Student: What surface does this antibody Fv cover? Its target is a thioredoxin family protein from Gammaproteobacteria, possibly just one domain.

Target: MLKIESAQALSDARNGASLILFGGEQCGVCHALKPKLQDMLSTEFPLVSGYYIDCHGRAAGTCAQERVFSLPVVQIWLEGKLFAEFSRVFSLGQVQAAIAHPYRLLFE

Starting design: VH: QVQLQESGPGLVKPSETLSLTCTVSGYSIRRKDLWGWIRQPPGKGLEWIGSIFASRFTSYNPSLKTRVTISVDTSKNQFSLKLSSVTAADTAVYYCARLVVPGPRSRPPSDDASDIWGQGTMVTVSS VL: QSALTQPPSASGSPGQSVTISCTGTSSDDLGYGYVSWYQQHPGKAPKLMIYEDSKRPSGVPDRFSGSKSGNTASLTVSGLQAEDEADYYCSSFGNHFRVVFGGGTKLTVL

Folding the sequences together gives this model.
């Protein structure tokens, strides 16, 4: 996953087909989730770009501006629009299911 | 048989805009197709300029992004390149191509898993 | 954009095998990208030989094989023939549909 460190980088990521993980260095669930999301994108959705933003690091201000106050958060962006959002408690299967149909419509 | 043909001026003055069109024949442009522009300066390697899906998702080489626009016109079965503010460093052979798109590993490979390239057109940037 | 490193040249005798390497930089992780290999004869457009690390397009002989391990990809040409003399480029297809080419390797058949 490509690391987002600024508000501009976040804005740029949202103009494509992307999955954005809001996490933090002190979030154990985020560390466990990140490699699983990367593997899912590589295996099932090669055209969805994966991004990671560290809300406990340099991007803390950006996360606050986006009103991300609890972690993890996963957002799916398609064509500049927020298509789906998952926060705190969700499964990898729920994220996969949300991407599968729109991915087929856009790229297959 | 599918063919791609680059067209446009072979000579462009510095600071002006390089403009090329790729005409696709024998095949109708589809939403899932990835169309790219790649260039090769004389005696040098390949450089990807950018790509577009016919669904209008674009990606550009970061080193060129501020100067590049790629567009598709499905009604004319064409896609195009505009490169602004050119210098001598932009002198190259320019290729258009349909690029192979990676598929999910959980599904069978696509039947059209081969690329298609134009023959290339030389563009010289000179006074 | 990341650079991909290839040796500038490679050579082999007819019937032998040659392997060309392609290595990503620390800022370019080939492990999560999709590697392709292109063959280019002088004056001609590139031709895809390998895609998705190790797959061959229809019509490419099976003596061309690709592999990837960690941040290094390899193209192996076995049963070397005179017609294999060409330039070979690796490329990566990464996040945001970005494509990066290696610097190229001139393969000489001795």

Tutor: It centres on the target's loop residues Pro46 and Leu47 and the helix residue Phe107, reaching out to Thr43, Glu44, Ser49 and Glu108. Numbering runs sequentially along each chain, without an antibody scheme. All structures and binding effects here are computed, not measured.

Student: Light Asn95, in CDR-L3, rests against the target's Ser49. Briefly, what does N95A do to binding?

Tutor: It is predicted to improve it, so this variant becomes the parent sequence. Alanine only grazes the target's Leu2, Ser49 and Tyr51, but light Tyr32 gains contact with Leu2 and a hydrogen bond to the Gly50 backbone. The smaller side chain may let the light chain settle closer.

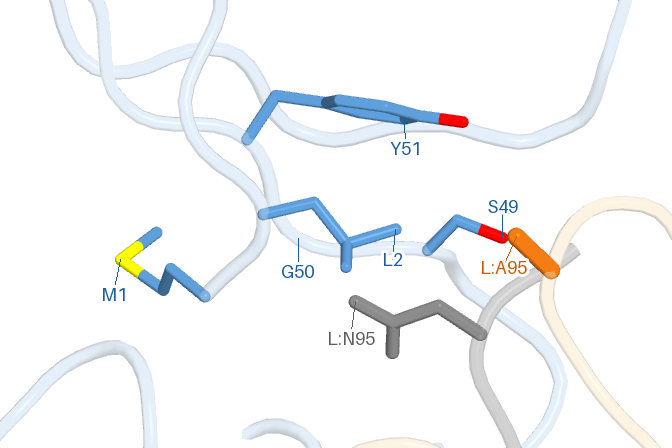
Light N95A near target Leu2, Ser49 and Tyr51, with the old side chain gray, the new one orange and target residues blue. Here and below, any dashes link polar atoms that lie close in one sampled model; the text counts only contacts that most of the models share.

Student: Light Tyr32, in CDR-L1, now has that bond and touches the target's Leu2 and Ser49. Does Y32T reduce affinity?

Tutor: No, predicted affinity stays about level, and the parent sequence stands. Threonine makes no lasting contact with the target. The ring's contacts seem dispensable here, so they may not explain the gain from N95A.

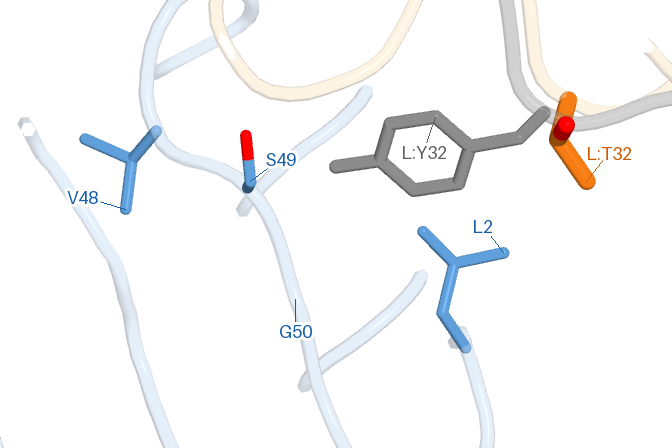
Light Y32T beside target Leu2, Ser49 and Gly50.

Student: Heavy Gly103, in CDR-H3, just brushes the target's Pro46. Would the G103Q variant be a stronger or a weaker candidate?

Tutor: Stronger, by the prediction, and the replacement is carried forward. Glutamine also only brushes Pro46, so contacts don't explain the gain. Replacing a flexible glycine between two prolines might steady the loop.

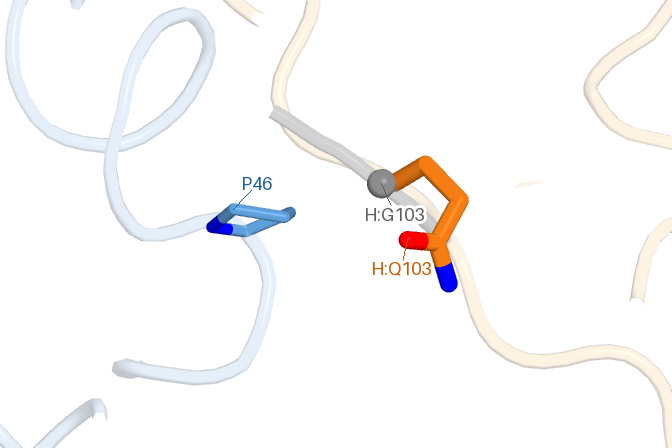
Heavy G103Q next to target Pro46.

Student: Light His96, in CDR-L3, touches the target's Ala13, Gly16 and Tyr51, and hydrogen-bonds to Tyr51 and, through backbone, to Ser49. Is H96N a good or a bad idea for binding?

Tutor: Neither, really. Modelled binding holds steady, and histidine stays. Asparagine keeps only the Ser49 bond, and heavy Arg105 loses contact with the target's Ser42. The backbone link may matter more than the ring.

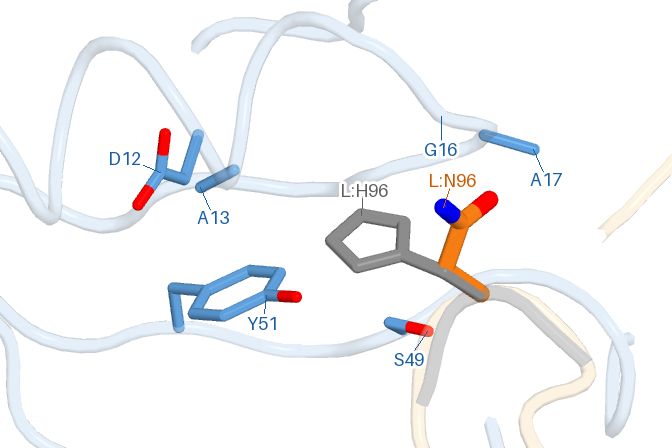
Light H96N with target Ala13, Gly16, Ser49 and Tyr51.

Student: Heavy Asp33, in CDR-H1, has no consistent contact with the target. Which direction does binding move with D33Y?

Tutor: Upward, in the model, so D33Y joins N95A and G103Q in the parent sequence. Tyrosine makes no consistent contact either. However, neighbouring heavy Lys32 gains a hydrogen bond to the target's Leu105 backbone and contacts with Leu106 and Phe107. Meanwhile heavy Ser55 loses its bond to the Leu106 backbone, heavy Arg105 its bond to Ser42, and heavy Phe57 its contact with Gly16. The benefit looks indirect: removing an adjacent negative charge may free the lysine.

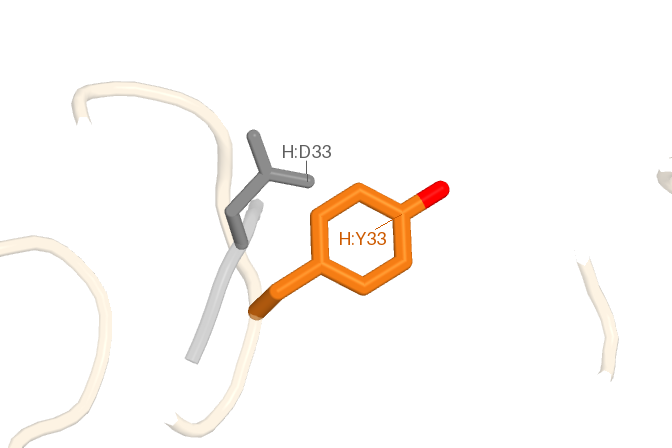
Heavy D33Y, with no target residue close enough to draw.

Student: Light Phe97, in CDR-L3, lies against the target's Leu47 and Phe107. How does F97Y look for binding?

Tutor: Poor: predicted binding deteriorates, and phenylalanine stays. Tyrosine keeps both contacts and adds a hydrogen bond to the Leu47 backbone. But heavy Arg56 loses its salt bridge to the target's Glu79, and light His96 loses contact with Gly16. Accommodating a hydroxyl in this greasy patch may shift the binder at a cost the new bond cannot repay.

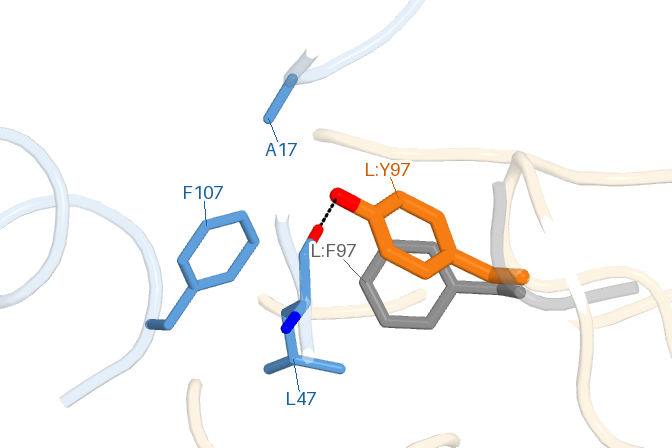
Light F97Y against target Leu47 and Phe107.

Student: Light Phe93, in the same loop, also leans on the target's Leu47. In brief, what about F93V?

Tutor: It greatly impairs computed binding and is dropped. Valine holds no steady contact with the target. It is hydrophobic too, but probably too short to help enclose Leu47.

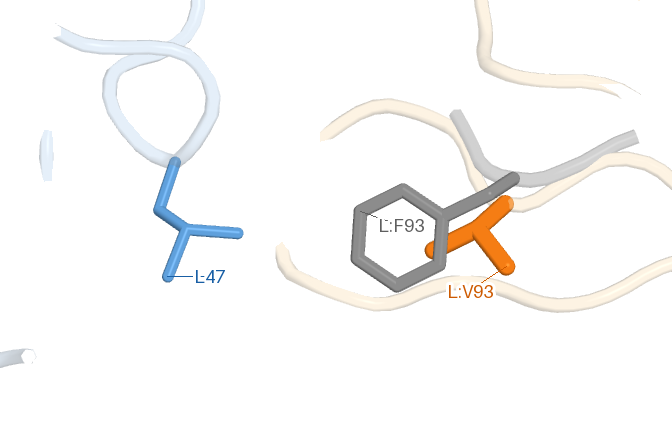
Light F93V near target Leu47.

Student: Heavy Pro102, in CDR-H3, sits against the target's Pro46 and Leu47. Does P102T reduce affinity?

Tutor: Yes, it is expected to reduce it sharply, so proline stays. The variant has no reliably predicted placement on the target, leaving no new contacts to read. Proline probably supplies both a compact nonpolar surface and a backbone constraint that shapes the loop.

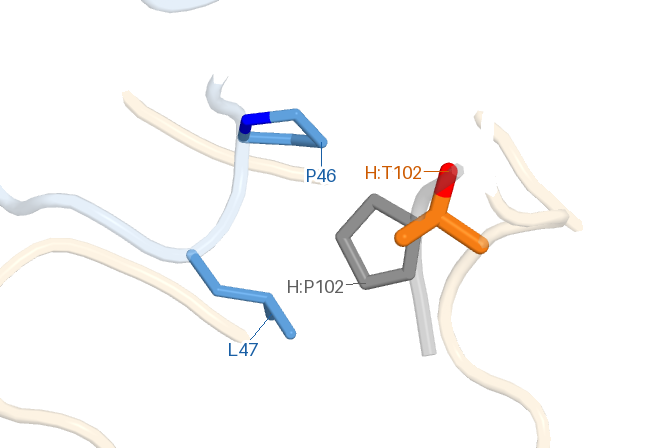
Heavy P102T, with the variant laid onto the earlier design's pose, beside target Pro46 and Leu47.

Student: Light Asp28, in CDR-L1, touches the target's Leu2. Would D28T make a stronger or a weaker candidate?

Tutor: Neither; it seems equivalent in the model, and the parent sequence is unchanged. Threonine has no persistent target contact. A charged group touching a leucine at the rim probably contributes little.

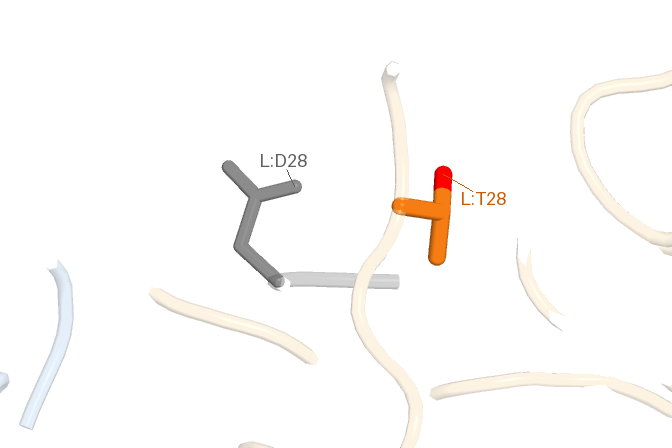
Light D28T, with the old binder laid onto the new pose and no target residue close enough to draw.

Student: Light Tyr34, also in CDR-L1, covers the target's Pro46 and hydrogen-bonds to the Ser42 backbone. Y34M: good idea or bad idea?

Tutor: A bad idea by the prediction, as binding drops, so tyrosine remains. Methionine merely skims Ser42. It has neither a hydroxyl for the backbone bond nor a flat ring to lay against proline, and either loss could matter.

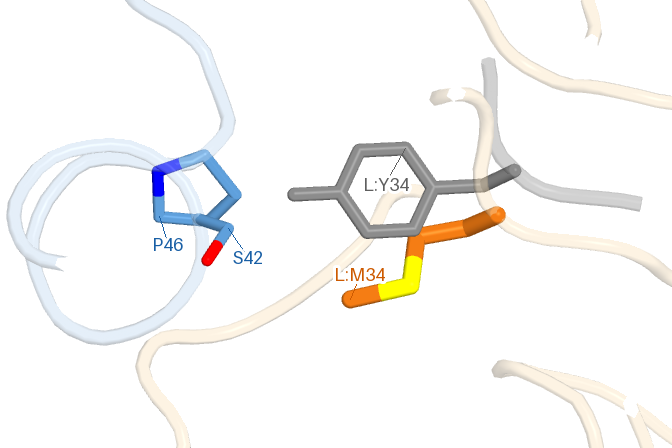
Light Y34M near target Ser42 and Pro46.

Student: Heavy Phe57, in CDR-H2, contacts the target's Glu79, Leu106 and Phe107. Which way does binding move with F57M?

Tutor: Downward, as computed, so it is not adopted. Methionine keeps those partners and adds Gly16, while heavy Ser55 regains contact with Leu106 and its bond to that backbone. Yet heavy Lys32 loses its hold on Leu105, Leu106 and Phe107. This roughly reverses the exchange seen with D33Y, suggesting that the rigid ring supports the more favourable arrangement.

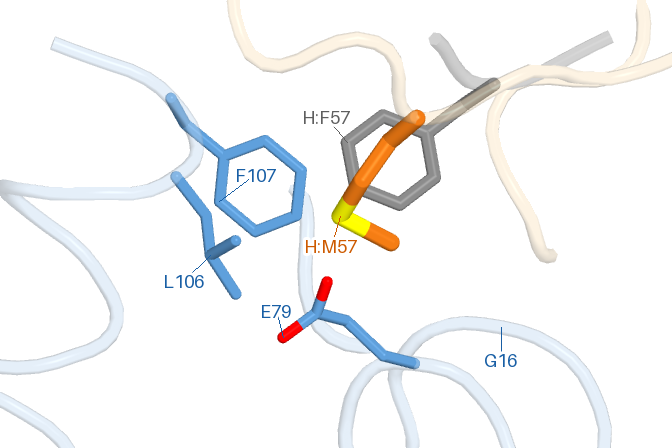
Heavy F57M with target Gly16, Glu79, Leu106 and Phe107.

Student: Heavy Arg105, in CDR-H3, rests on the target's Thr43, and their backbones share a hydrogen bond. How does R105Y look?

Tutor: Very poor: predicted binding falls steeply, and arginine is kept. No trustworthy complex emerges. Tyrosine could make the same backbone bond in principle, so the side chain probably matters. A stiff ring may fit badly here, or the positive charge may suit the target's nearby Asp39 and Glu44.

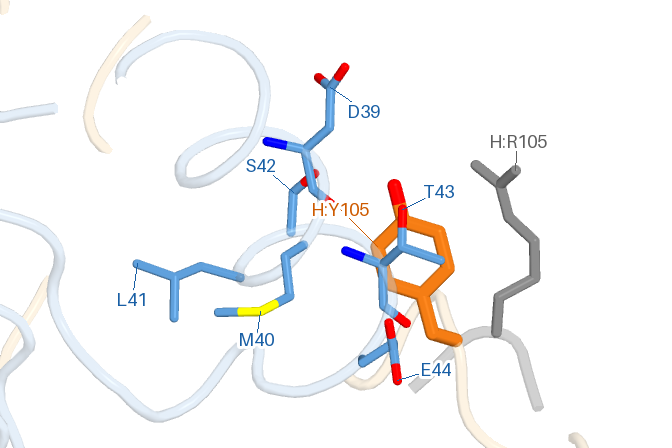
Heavy R105Y, with the variant laid onto the earlier design's pose, near target Asp39, Thr43 and Glu44.

Student: Light Tyr32 now touches the target's Met1 and Leu2 and still bonds to the Gly50 backbone. Briefly, what does Y32R do?

Tutor: It severely impairs modelled binding and is set aside. Arginine retains Met1 and Leu2 but lacks the Gly50 bond, and heavy Val101 and Pro102 both lose contact with the target's Leu47. Threonine gave up that bond harmlessly in an earlier parent sequence, so the likelier trouble is a long, charged side chain pulling the binder off the central patch.

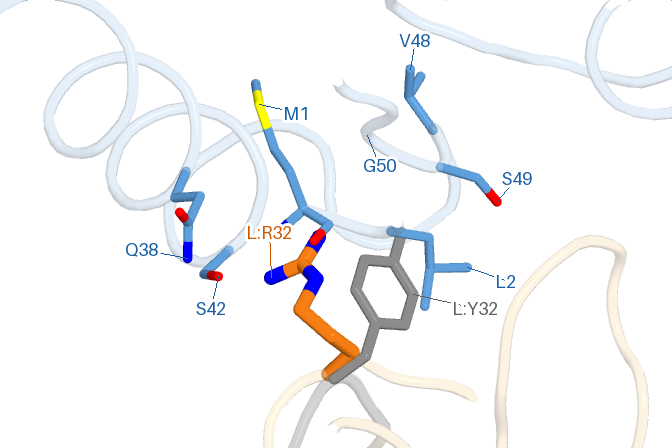
Light Y32R near target Met1, Leu2 and Gly50.

Student: Heavy Pro104, in CDR-H3, nestles against the target's Glu44 and Pro46. Does P104Y reduce affinity?

Tutor: Yes, the predicted loss is large, and proline is retained. Tyrosine touches Thr43 and Glu44 but no longer Pro46. The bigger ring apparently lies elsewhere, and the loop may also miss proline's rigidity.

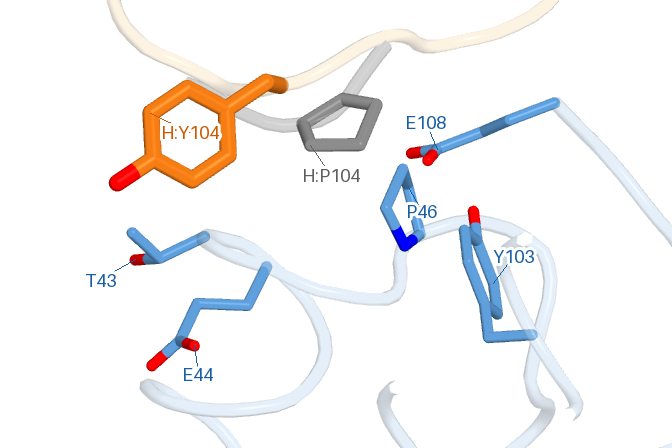
Heavy P104Y with target Thr43, Glu44 and Pro46.

Student: Light Ala95 lightly touches the target's Leu2, Ser49 and Tyr51. Would A95L be a stronger or a weaker candidate?

Tutor: Weaker, the model suggests, so alanine stays. Leucine makes fuller contact with all three, but light Tyr32 trades its Gly50 bond for one to the Met1 backbone and now touches the target's Gln38. Since alanine outperforms both asparagine and leucine, extra bulk here probably pushes neighbouring residues out of place.

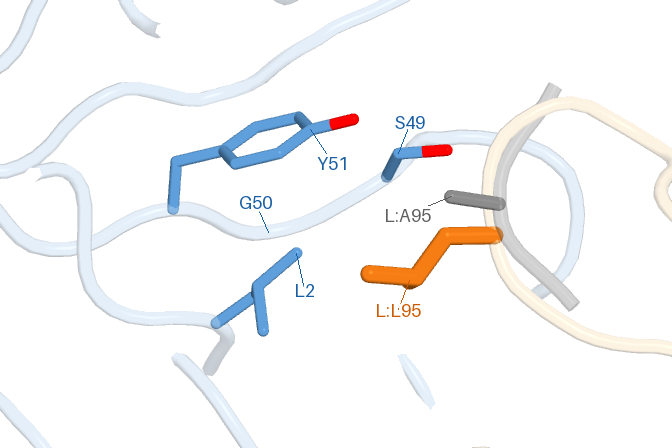
Light A95L against target Leu2, Ser49 and Tyr51.

Student: Back at heavy Pro102, against the target's Pro46 and Leu47, is P102F a good or a bad idea?

Tutor: A bad one in the prediction: binding drops sharply, and the replacement is not kept. Again the binder cannot be placed with confidence. Both a small polar residue and a large hydrophobic one fare badly, which points to proline's particular shape and backbone constraint.

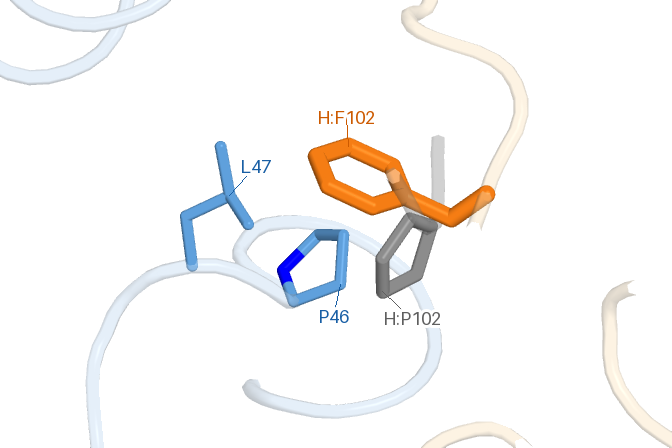
Heavy P102F, with the variant laid onto the earlier design's pose, beside target Pro46 and Leu47.

Student: Which design comes out best overall?

Tutor: The one carrying light N95A, heavy G103Q and heavy D33Y. It is predicted to bind far better than the start, with a confidently modelled interface.

Final design: VH: QVQLQESGPGLVKPSETLSLTCTVSGYSIRRKYLWGWIRQPPGKGLEWIGSIFASRFTSYNPSLKTRVTISVDTSKNQFSLKLSSVTAADTAVYYCARLVVPQPRSRPPSDDASDIWGQGTMVTVSS VL: QSALTQPPSASGSPGQSVTISCTGTSSDDLGYGYVSWYQQHPGKAPKLMIYEDSKRPSGVPDRFSGSKSGNTASLTVSGLQAEDEADYYCSSFGAHFRVVFGGGTKLTVL

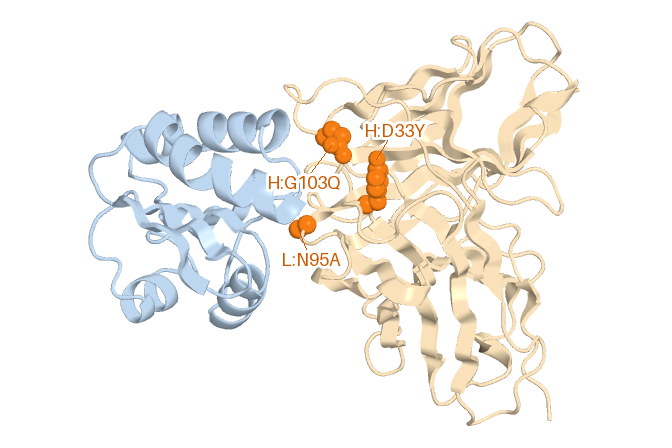
The whole final complex, with the target pale blue, the binder pale orange and the side chains that differ from the start as orange spheres.

Student: So what does this target want from a binder?

Tutor: The predictions favour a close, nonpolar fit around its Pro46, Leu47 and Phe107. That means phenylalanines at light 93, light 97 and heavy 57, tyrosine at light 34, and prolines at heavy 102 and 104, with heavy Arg105 against the target's Thr43. Heavy Phe53 and Val101 also line this patch, and heavy Arg56 and Arg107 pair with the target's Glu79 and Glu108, though none of those binder positions is varied here.

The predicted gains come from residues with little direct contact: a small alanine at light 95, glutamine in place of glycine at heavy 103, and tyrosine in place of aspartate at heavy 33. Light 28 and 32 tolerate threonine, and light 96 tolerates asparagine.

The predictions disfavour replacing those prolines or heavy Arg105, giving up the central aromatic rings, or adding a hydroxyl at light 97, bulk at light 95 or arginine at light 32. An added contact seems to help little if it disturbs the fit elsewhere.